# Mutating a nanobody against a glutaredoxin family protein

The target, a glutaredoxin family protein: MSAKEVKVYSTPECPWCRRVKKFLEDNGIAYQDFNVAEDSAAREDMINKSQQLAVPTILVDDEIIVGFNEALLKEKLGL

The starting nanobody, numbered sequentially along its chain: EVQLVESGGGLVQPGGSLRLSCAASGYTVSRLVVGWYRQAPGKGREFVAAIFGNGATSYADSVKGRFTISRDNSKNTVYLQMNSLRAEDTAVYYCAAVRAYNSGYQYWGQGTQVTVSS

Modelled complex:
Amino acid sequence: MSAKEVKVYSTPECPWCRRVKKFLEDNGIAYQDFNVAEDSAAREDMINKSQQLAVPTILVDDEIIVGFNEALLKEKLGL
Amino acid sequence: EVQLVESGGGLVQPGGSLRLSCAASGYTVSRLVVGWYRQAPGKGREFVAAIFGNGATSYADSVKGRFTISRDNSKNTVYLQMNSLRAEDTAVYYCAAVRAYNSGYQYWGQGTQVTVSS
């Protein structure tokens, strides 16, 4: 069984981005954090995958979740 | 609520230029992430360009070097300058926006037609 790869696209001043990161940390989920305000490659990657401009955006393996949808995130992470 | 109104579309010859405007109301444009999308007949909507609250910009590869997105806070308006237009740029262009600091609903304008034809 392989661990799920989790990426979080965020900005430093985004309250919901902080809440997503706290949720993941509280549940012991490893993730990569990408600052889309300063990282143009990550910003473009997020937009290409979600077709939206919003943060937070979470990628669980190949599945994109736009916004902090806690129920959906729990489901995709097996929590 | 945030409302977005596009203008500036029209008919232009290949190699020509157009400037699209997206006038925002109900929210200050400097607190929005504003982008342009386009949809050609029979195709999906695709990303064109965006400007973030801090002024950072991103472009689709197909328009990089030809299109420039900008913001005029005094007019609460975002612009898309389109140069070196090609037939494949023909589409309905939509302005889209989200609030920069509190992720939520992505707002859409009604669209403006751009036609590049000889």
């Amino acid at each position: 069984m392989s661990a799920k790869e989790v990426k979080v696209y965020s900005t430093p001043e985004c309250p919901w981005c902080r809440r997503v990161k706290k949720f993941l940390e509280d549940n012991g989920i490893a993730y990569q954090d990408f600052n889309v305000a300063e990282d143009s490659a990550a910003r473009e990657d997020m937009i290409n995958k979600s077709q939206q401009l919003a943060v937070p955006t979470i990628l669980v393996d190949d599945e994109i979740i736009v916004g902090f949808n806690e129920a959906l995130l729990k489901e995709k992470l097996g929590l | 609520e945030v409302q977005l109104v596009e203008s500036g579309g029209g008919l232009v010859q290949p190699g020509g230029s157009l400037r699209l405007s997206c006038a925002a109301s109900g929210y200050t444009v400097s607190r929005l992430v504003v982008g342009w999308y386009r949809q050609a007949p029979g195709k999906g909507r695709e990303f064109v360009a965006a400007i973030f609250g801090n002024g950072a910009t991103s472009y689709a590869d197909s328009v990089k070097g030809r299109f420039t997105i900008s913001r005029d806070n005094s007019k609460n308006t975002v612009y898309l300058q389109m140069n070196s237009l090609r037939a494949e740029d023909t589409a309905v262009y939509y302005c889209a926006a989200v609030r920069a600091y509190n992720s939520g609903y992505q707002y859409w304008g009604q669209g403006t037609q751009v036609t590049v034809s000889s």

All structures and outcomes here came from comparing computed predictions, and none was measured.

1. For the variant with V34P and F52H, we'd expect binding to be far weaker than that of the starting design, the first running best. Binder Val34 (CDR1) had grazed target Leu53, while Phe52 (CDR2) had rested against target Arg43 and Ile47. The variant could not be placed reliably, so neither a proline-distorted backbone nor the more polar histidine could be singled out.

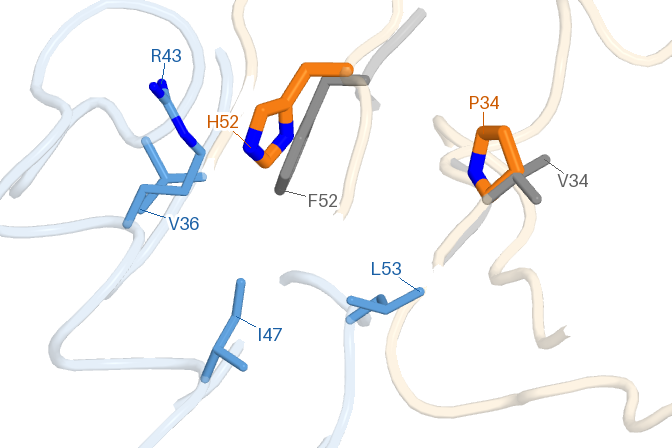
F52H and V34P overlaid on the earlier pose near target Val36, Arg43, Ile47 and Leu53, with old side chains gray, new ones orange and target residues blue. Dashes in these pictures mark polar contacts in a single prediction; a bond that most other predictions lack is treated as absent in the text.

2. With G35F and F52K in place, the running best was predicted to remain much the better binder. Again no dependable pose emerged. Phenylalanine may have crowded the space where binder Gly35 (CDR1) approached target Leu53, or lysine may have been repelled by target Arg43.

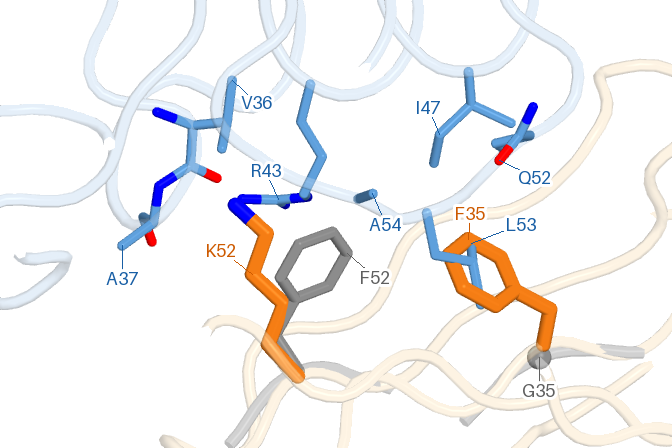
F52K and G35F overlaid on the earlier pose near target Arg43, Ile47 and Leu53.

3. The design with F52T and N102F was a weaker predicted hit than the running best. It gave up both the ring that covered target Arg43 and Ile47 and the CDR3 asparagine that hydrogen-bonded to target Trp16. Its placement was uncertain, and either loss could have mattered.

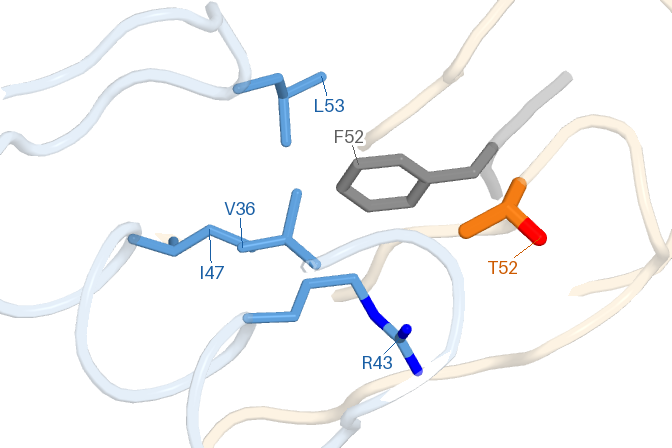
F52T beside target Val36, Arg43, Ile47 and Leu53.

4. Next came Y101E, predicted to leave binding about unchanged. Binder Tyr101 (CDR3) had leaned on target Glu13, whereas glutamate only skimmed Glu13, Cys14 and Pro15. That ring contact apparently contributed little at this stage, and the mutation was not kept.

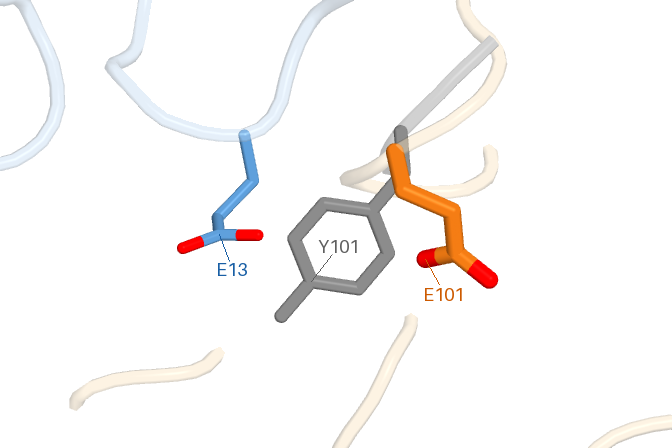
Y101E beside target Glu13.

5. The predicted effect of S58E on binding, judged against the running best, was a reduction. Binder Ser58 (CDR2) had hydrogen-bonded to target Arg43. Glutamate might seem a natural partner for arginine, but no reliable pose was found. Perhaps it was too long, or too close to target Glu44.

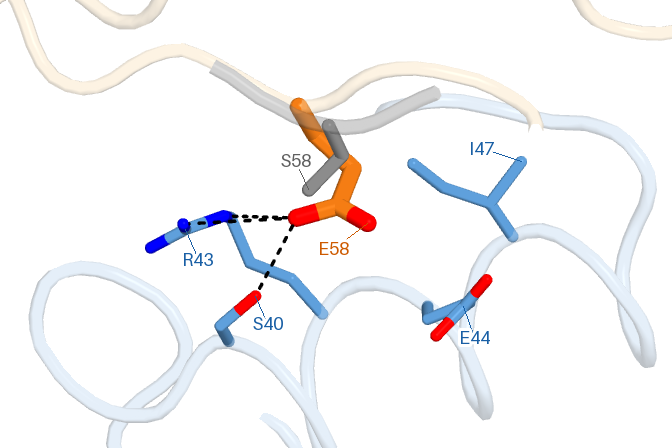
S58E beside target Ser40, Arg43, Glu44 and Ile47.

6. For the S103N variant, we'd expect stronger binding than the running best's. Binder Ser103 (CDR3) had made only glancing contacts. Asparagine settled against target Trp16, Gly67 and Phe68 and hydrogen-bonded to the Phe68 backbone, suggesting that its longer, polar side chain suited this site. Binder Tyr37, Phe47 and Ala50 also closed around target Leu53, although Tyr101 stopped packing on target Glu13. This design became the running best.

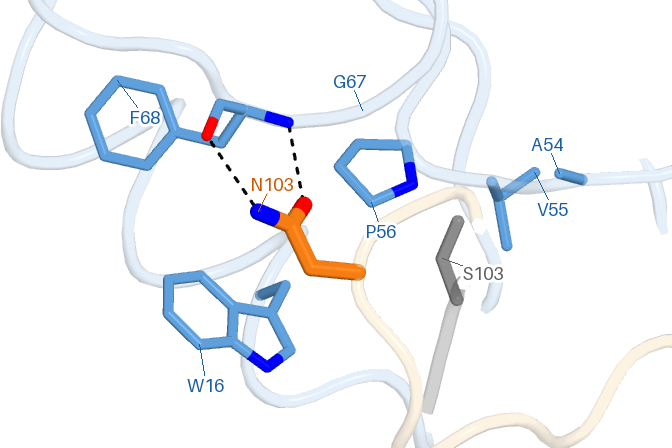
S103N beside target Trp16, Gly67 and Phe68.

7. With S58F and N103S, the running best was expected to stay far ahead as a binder. The reversion removed the asparagine that reached target Phe68, while phenylalanine replaced the small serine lying against target Arg43 and Glu44. No trustworthy pose remained. Since the starting design had found one with Ser103, the bulky Phe58 was the likelier cause of that loss.

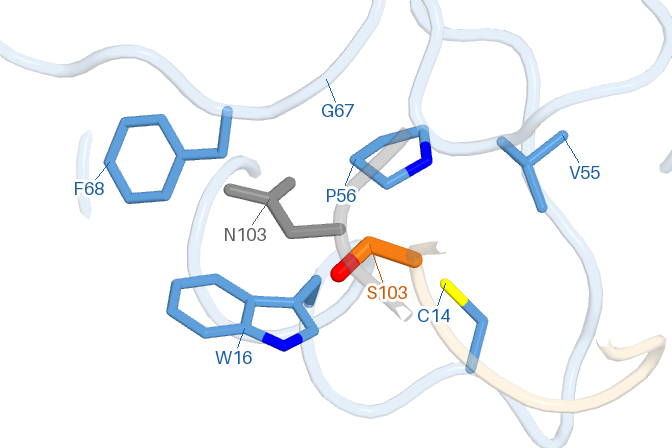
N103S overlaid on the earlier pose near target Trp16, Gly67 and Phe68.

8. The G104P design was a weaker predicted hit than the running best. Proline pressed on target Ala54 and Gly67, which binder Gly104 (CDR3) had only brushed, but binder Tyr37, Phe47 and Ala50 lost their packing on target Leu53. A rigid residue here may have shifted how the whole nanobody sat.

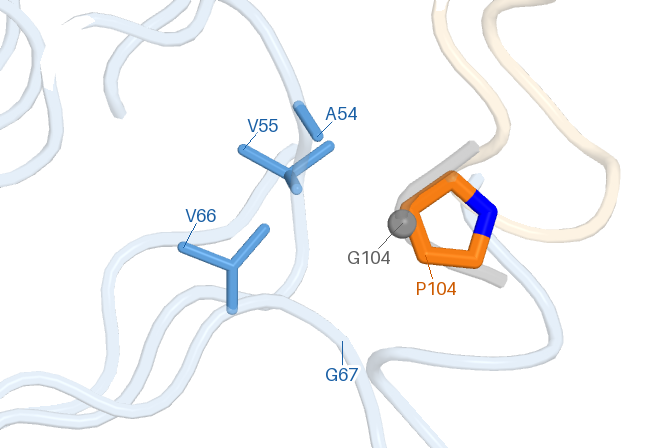
G104P beside target Ala54, Val55, Val66 and Gly67.

9. For G53I, the prediction was enhanced binding. Neither glycine nor isoleucine at this CDR2 position touched the target consistently, so the contacts did not explain the result. The mutation was carried forward.

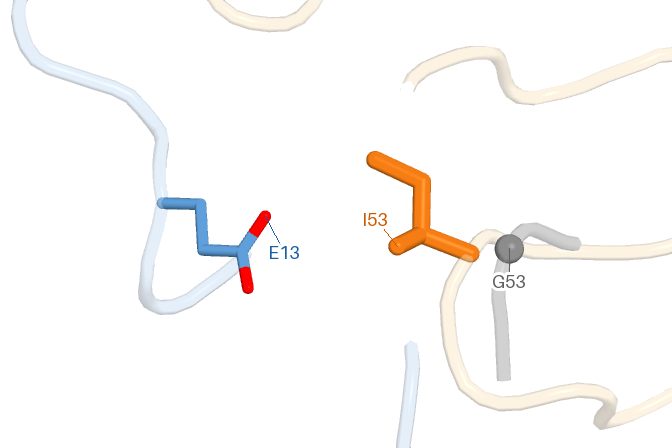
G53I with target Glu13.

10. The modelled effect of A100I and N102V on binding was an improvement over the running best. In CDR3, Ile100 lay against target Glu13, which alanine had hardly reached, while Val102, like the asparagine by then, only skimmed target Trp16 and Val55. Binder Ser58 gained a hydrogen bond to target Glu44, and Gly104 formed a backbone-to-backbone one with target Val55. These may have outweighed the loss of binder Tyr37's packing on target Leu53 and binder Tyr101's backbone bond to target Trp16. Both mutations were kept, their contributions unresolved.

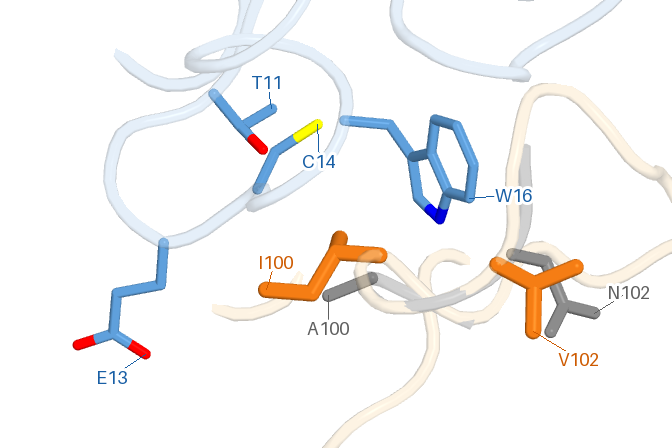
A100I and N102V beside target Thr11, Glu13, Cys14 and Trp16.

11. For the variant with V34I and N103R, we'd expect weaker binding than the running best's. Binder Ile34 grazed target Leu53 just as valine had. Arg103 kept the Trp16 contact and the Phe68 backbone bond on the target, but no longer nestled against Gly67 and Phe68, perhaps being too long. Binder Phe52, Tyr101 and Gly104 also loosened from target Val36, Pro15 and Val55, respectively. Either mutation could have contributed.

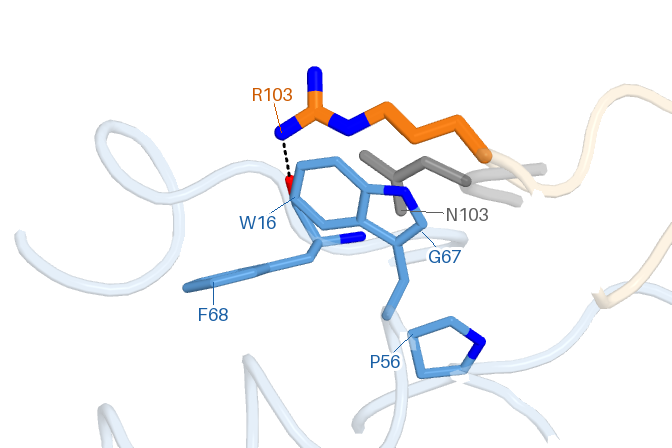
N103R beside target Trp16, Pro56, Gly67 and Phe68.

12. With R31T and T57I, the running best was predicted to be outperformed. Binder position 31 (CDR1) had no lasting target contact before or after, and Ile57 (CDR2) lost the backbone hydrogen bond that threonine had made to target Arg43. Binder Tyr37 regained its packing on target Leu53, but the contacts offered little further explanation. Both mutations joined the running best.

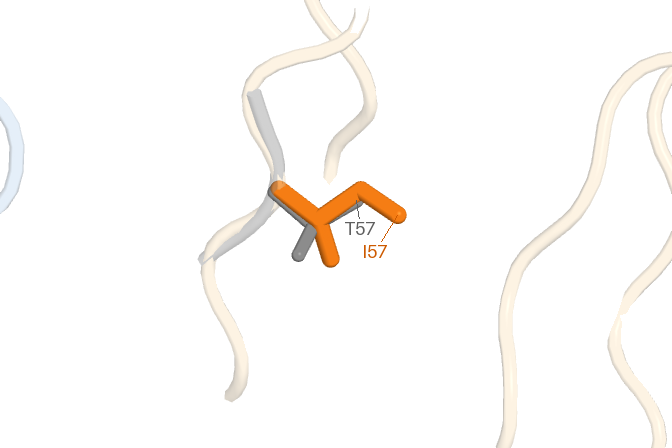
T57I, with no target residue near enough to be drawn.

13. The design with G35D and F52Y was a much weaker predicted hit, and its position on the target was unresolved. Aspartate put a charge where binder Gly35 had neighboured the hydrophobic target Leu53, and tyrosine added a hydroxyl to the ring that had covered target Val36 and Arg43. As before, position 52 was not changed alone, so its share was unknown.

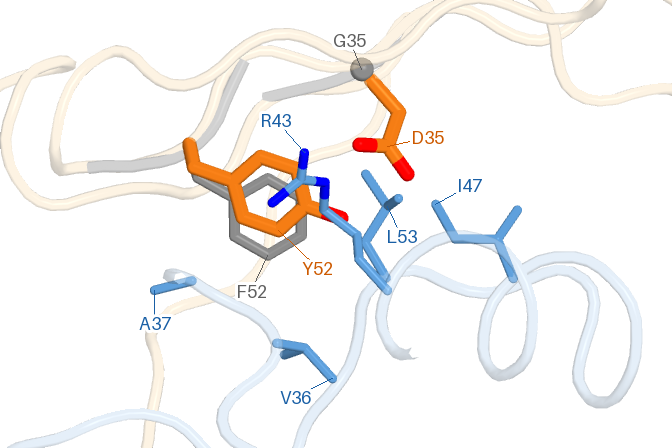
F52Y and G35D overlaid on the earlier pose near target Val36, Arg43 and Leu53.

14. Next were S58G and Y105R, predicted to reduce binding sharply. Glycine lost the serine's hydrogen bonds to target Arg43 and Glu44, while binder Arg105 (CDR3), like tyrosine, scarcely met target Ala54. Binder Gln106 also stopped packing on target Leu53. The missing hydroxyl at 58 was a plausible cause, though Arg105 could not be excluded.

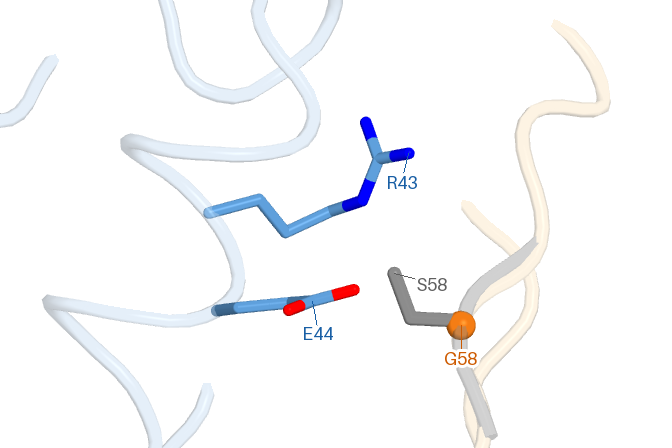
S58G beside target Arg43 and Glu44.

15. The predicted effect of Q106I on binding was a large reduction. Binder Gln106 (CDR3) had lain against target Gln52 and Leu53 and hydrogen-bonded to the Leu53 backbone. Isoleucine, whose side chain cannot hydrogen-bond, packed on target Gln52 and Ala54 instead, and binder Ser58 lost its bond to target Glu44. New packing by binder Phe52 and Ile100 apparently did not compensate.

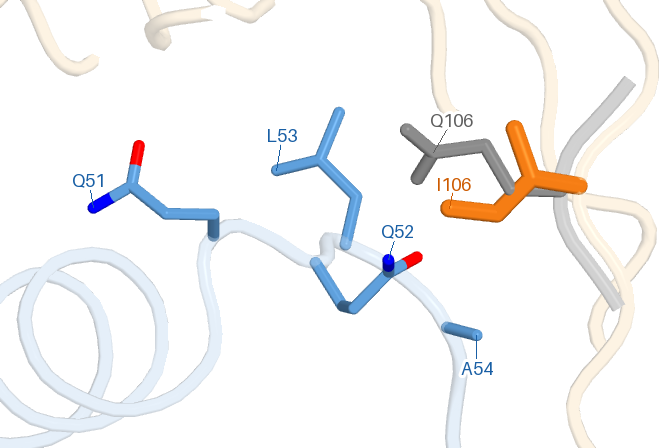
Q106I beside target Gln51, Gln52, Leu53 and Ala54.

16. For the V102Y variant, we'd expect weaker binding than the running best's. Valine and tyrosine at this CDR3 position both made only slight contact with target Trp16 and Val55. The ring added no packing, and the contacts left the decline unexplained.

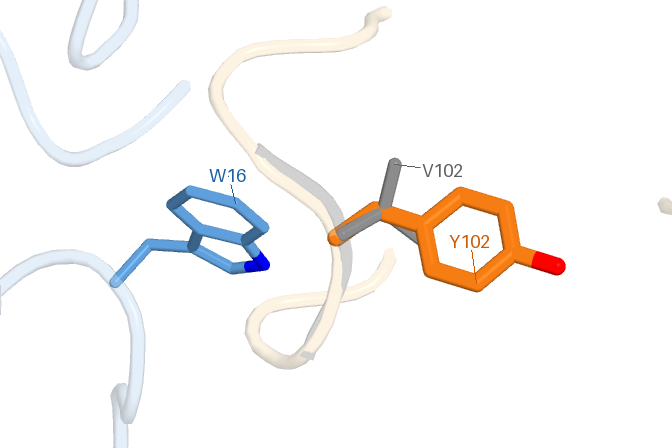
V102Y beside target Trp16.

17. With Y101A and V102G, the running best was predicted to remain the better binder. Binder Tyr101 had by now regained its backbone bond to target Trp16 and rested on Pro15. Alanine kept the bond but lost the packing, while Gly102 stayed peripheral and binder Gly104 lost its bond to target Val55. Trimming both side chains may have loosened CDR3.

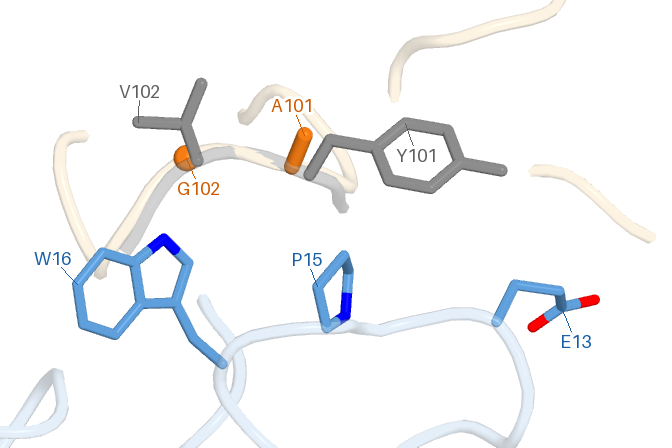
Y101A and V102G beside target Glu13, Pro15 and Trp16.

18. The Q106Y design was a far weaker predicted hit than the running best. Tyrosine hydrogen-bonded to target Gln52 and the backbone of Leu53 and Ala54, but its packing moved to Ala54. Although binder Phe52 gained contacts, binder Tyr37 lost its packing on target Gln51 and binder Gly104 its bond to target Val55. Hydrogen bonding at 106 thus seemed insufficient without glutamine's fit against Leu53.

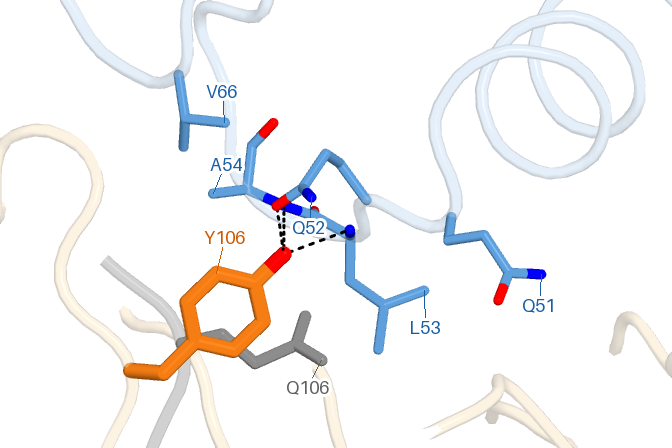
Q106Y beside target Gln51, Gln52, Leu53 and Ala54.

19. For N103Y and Q106L, the prediction was greatly reduced binding. Binder Tyr103 still packed on target Trp16, Gly67 and Phe68, and Leu106 just brushed target Gln52 and Leu53, but both lost their bonds to the target backbone. The bonds from binder Ser58 to target Glu44 and binder Gly104 to target Val55 went too. New packing by binder Ile100 and Tyr101 seemed a poor exchange, though neither mutation was isolated.

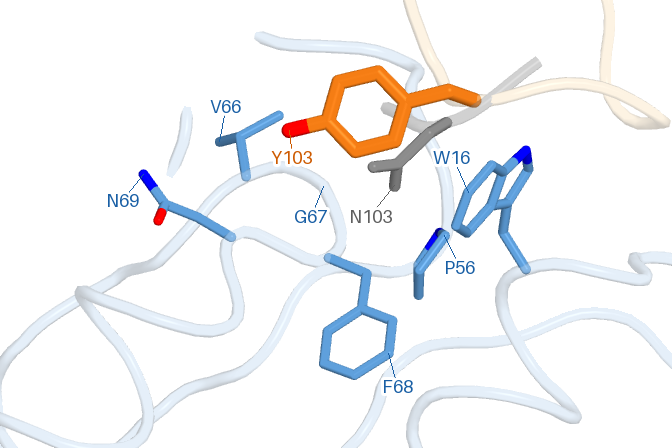
N103Y beside target Trp16, Gly67 and Phe68.

The best overall was design 12, carrying R31T, G53I, T57I, A100I, N102V and S103N. It had a confidently modelled interface and was predicted to bind far better than the starting nanobody.

Its sequence: EVQLVESGGGLVQPGGSLRLSCAASGYTVSTLVVGWYRQAPGKGREFVAAIFINGAISYADSVKGRFTISRDNSKNTVYLQMNSLRAEDTAVYYCAAVRIYVNGYQYWGQGTQVTVSS

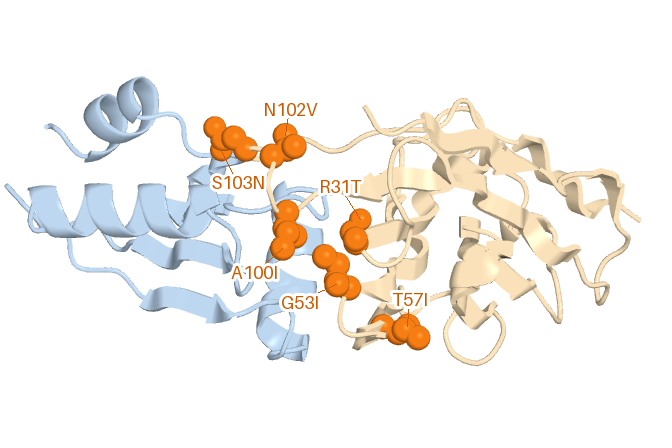
The final complex, with the target pale blue, the binder pale orange and side chains that differ from the start as orange spheres.

Against this target, the predictions favored surrounding its Leu53 with hydrophobic and aromatic side chains: binder Val33, Tyr37, Phe47, Ala50 and Val98. They also favored precise hydrogen bonds to the target backbone, from binder Asn103 to Phe68, Gly104 to Val55 and Gln106 to Leu53. Positions 103 and 106 seemed to need amides that both packed and bonded, and 104 a flexible glycine. In CDR2, they favored the small hydroxyl of Ser58 at target Arg43 and Glu44, with Phe52 over target Val36 and Arg43 and the untested Asn54 bonding to target Ala37 and Glu38.

The predictions argued against replacing binder Gln106 or Ser58, and against proline at 104 or an aromatic ring at 102. Replacing Phe52 or Gly35 also fared poorly, though only ever in paired mutations. Extra local contacts generally went unrewarded when they cost the fit around target Leu53 or the backbone bond to target Val55.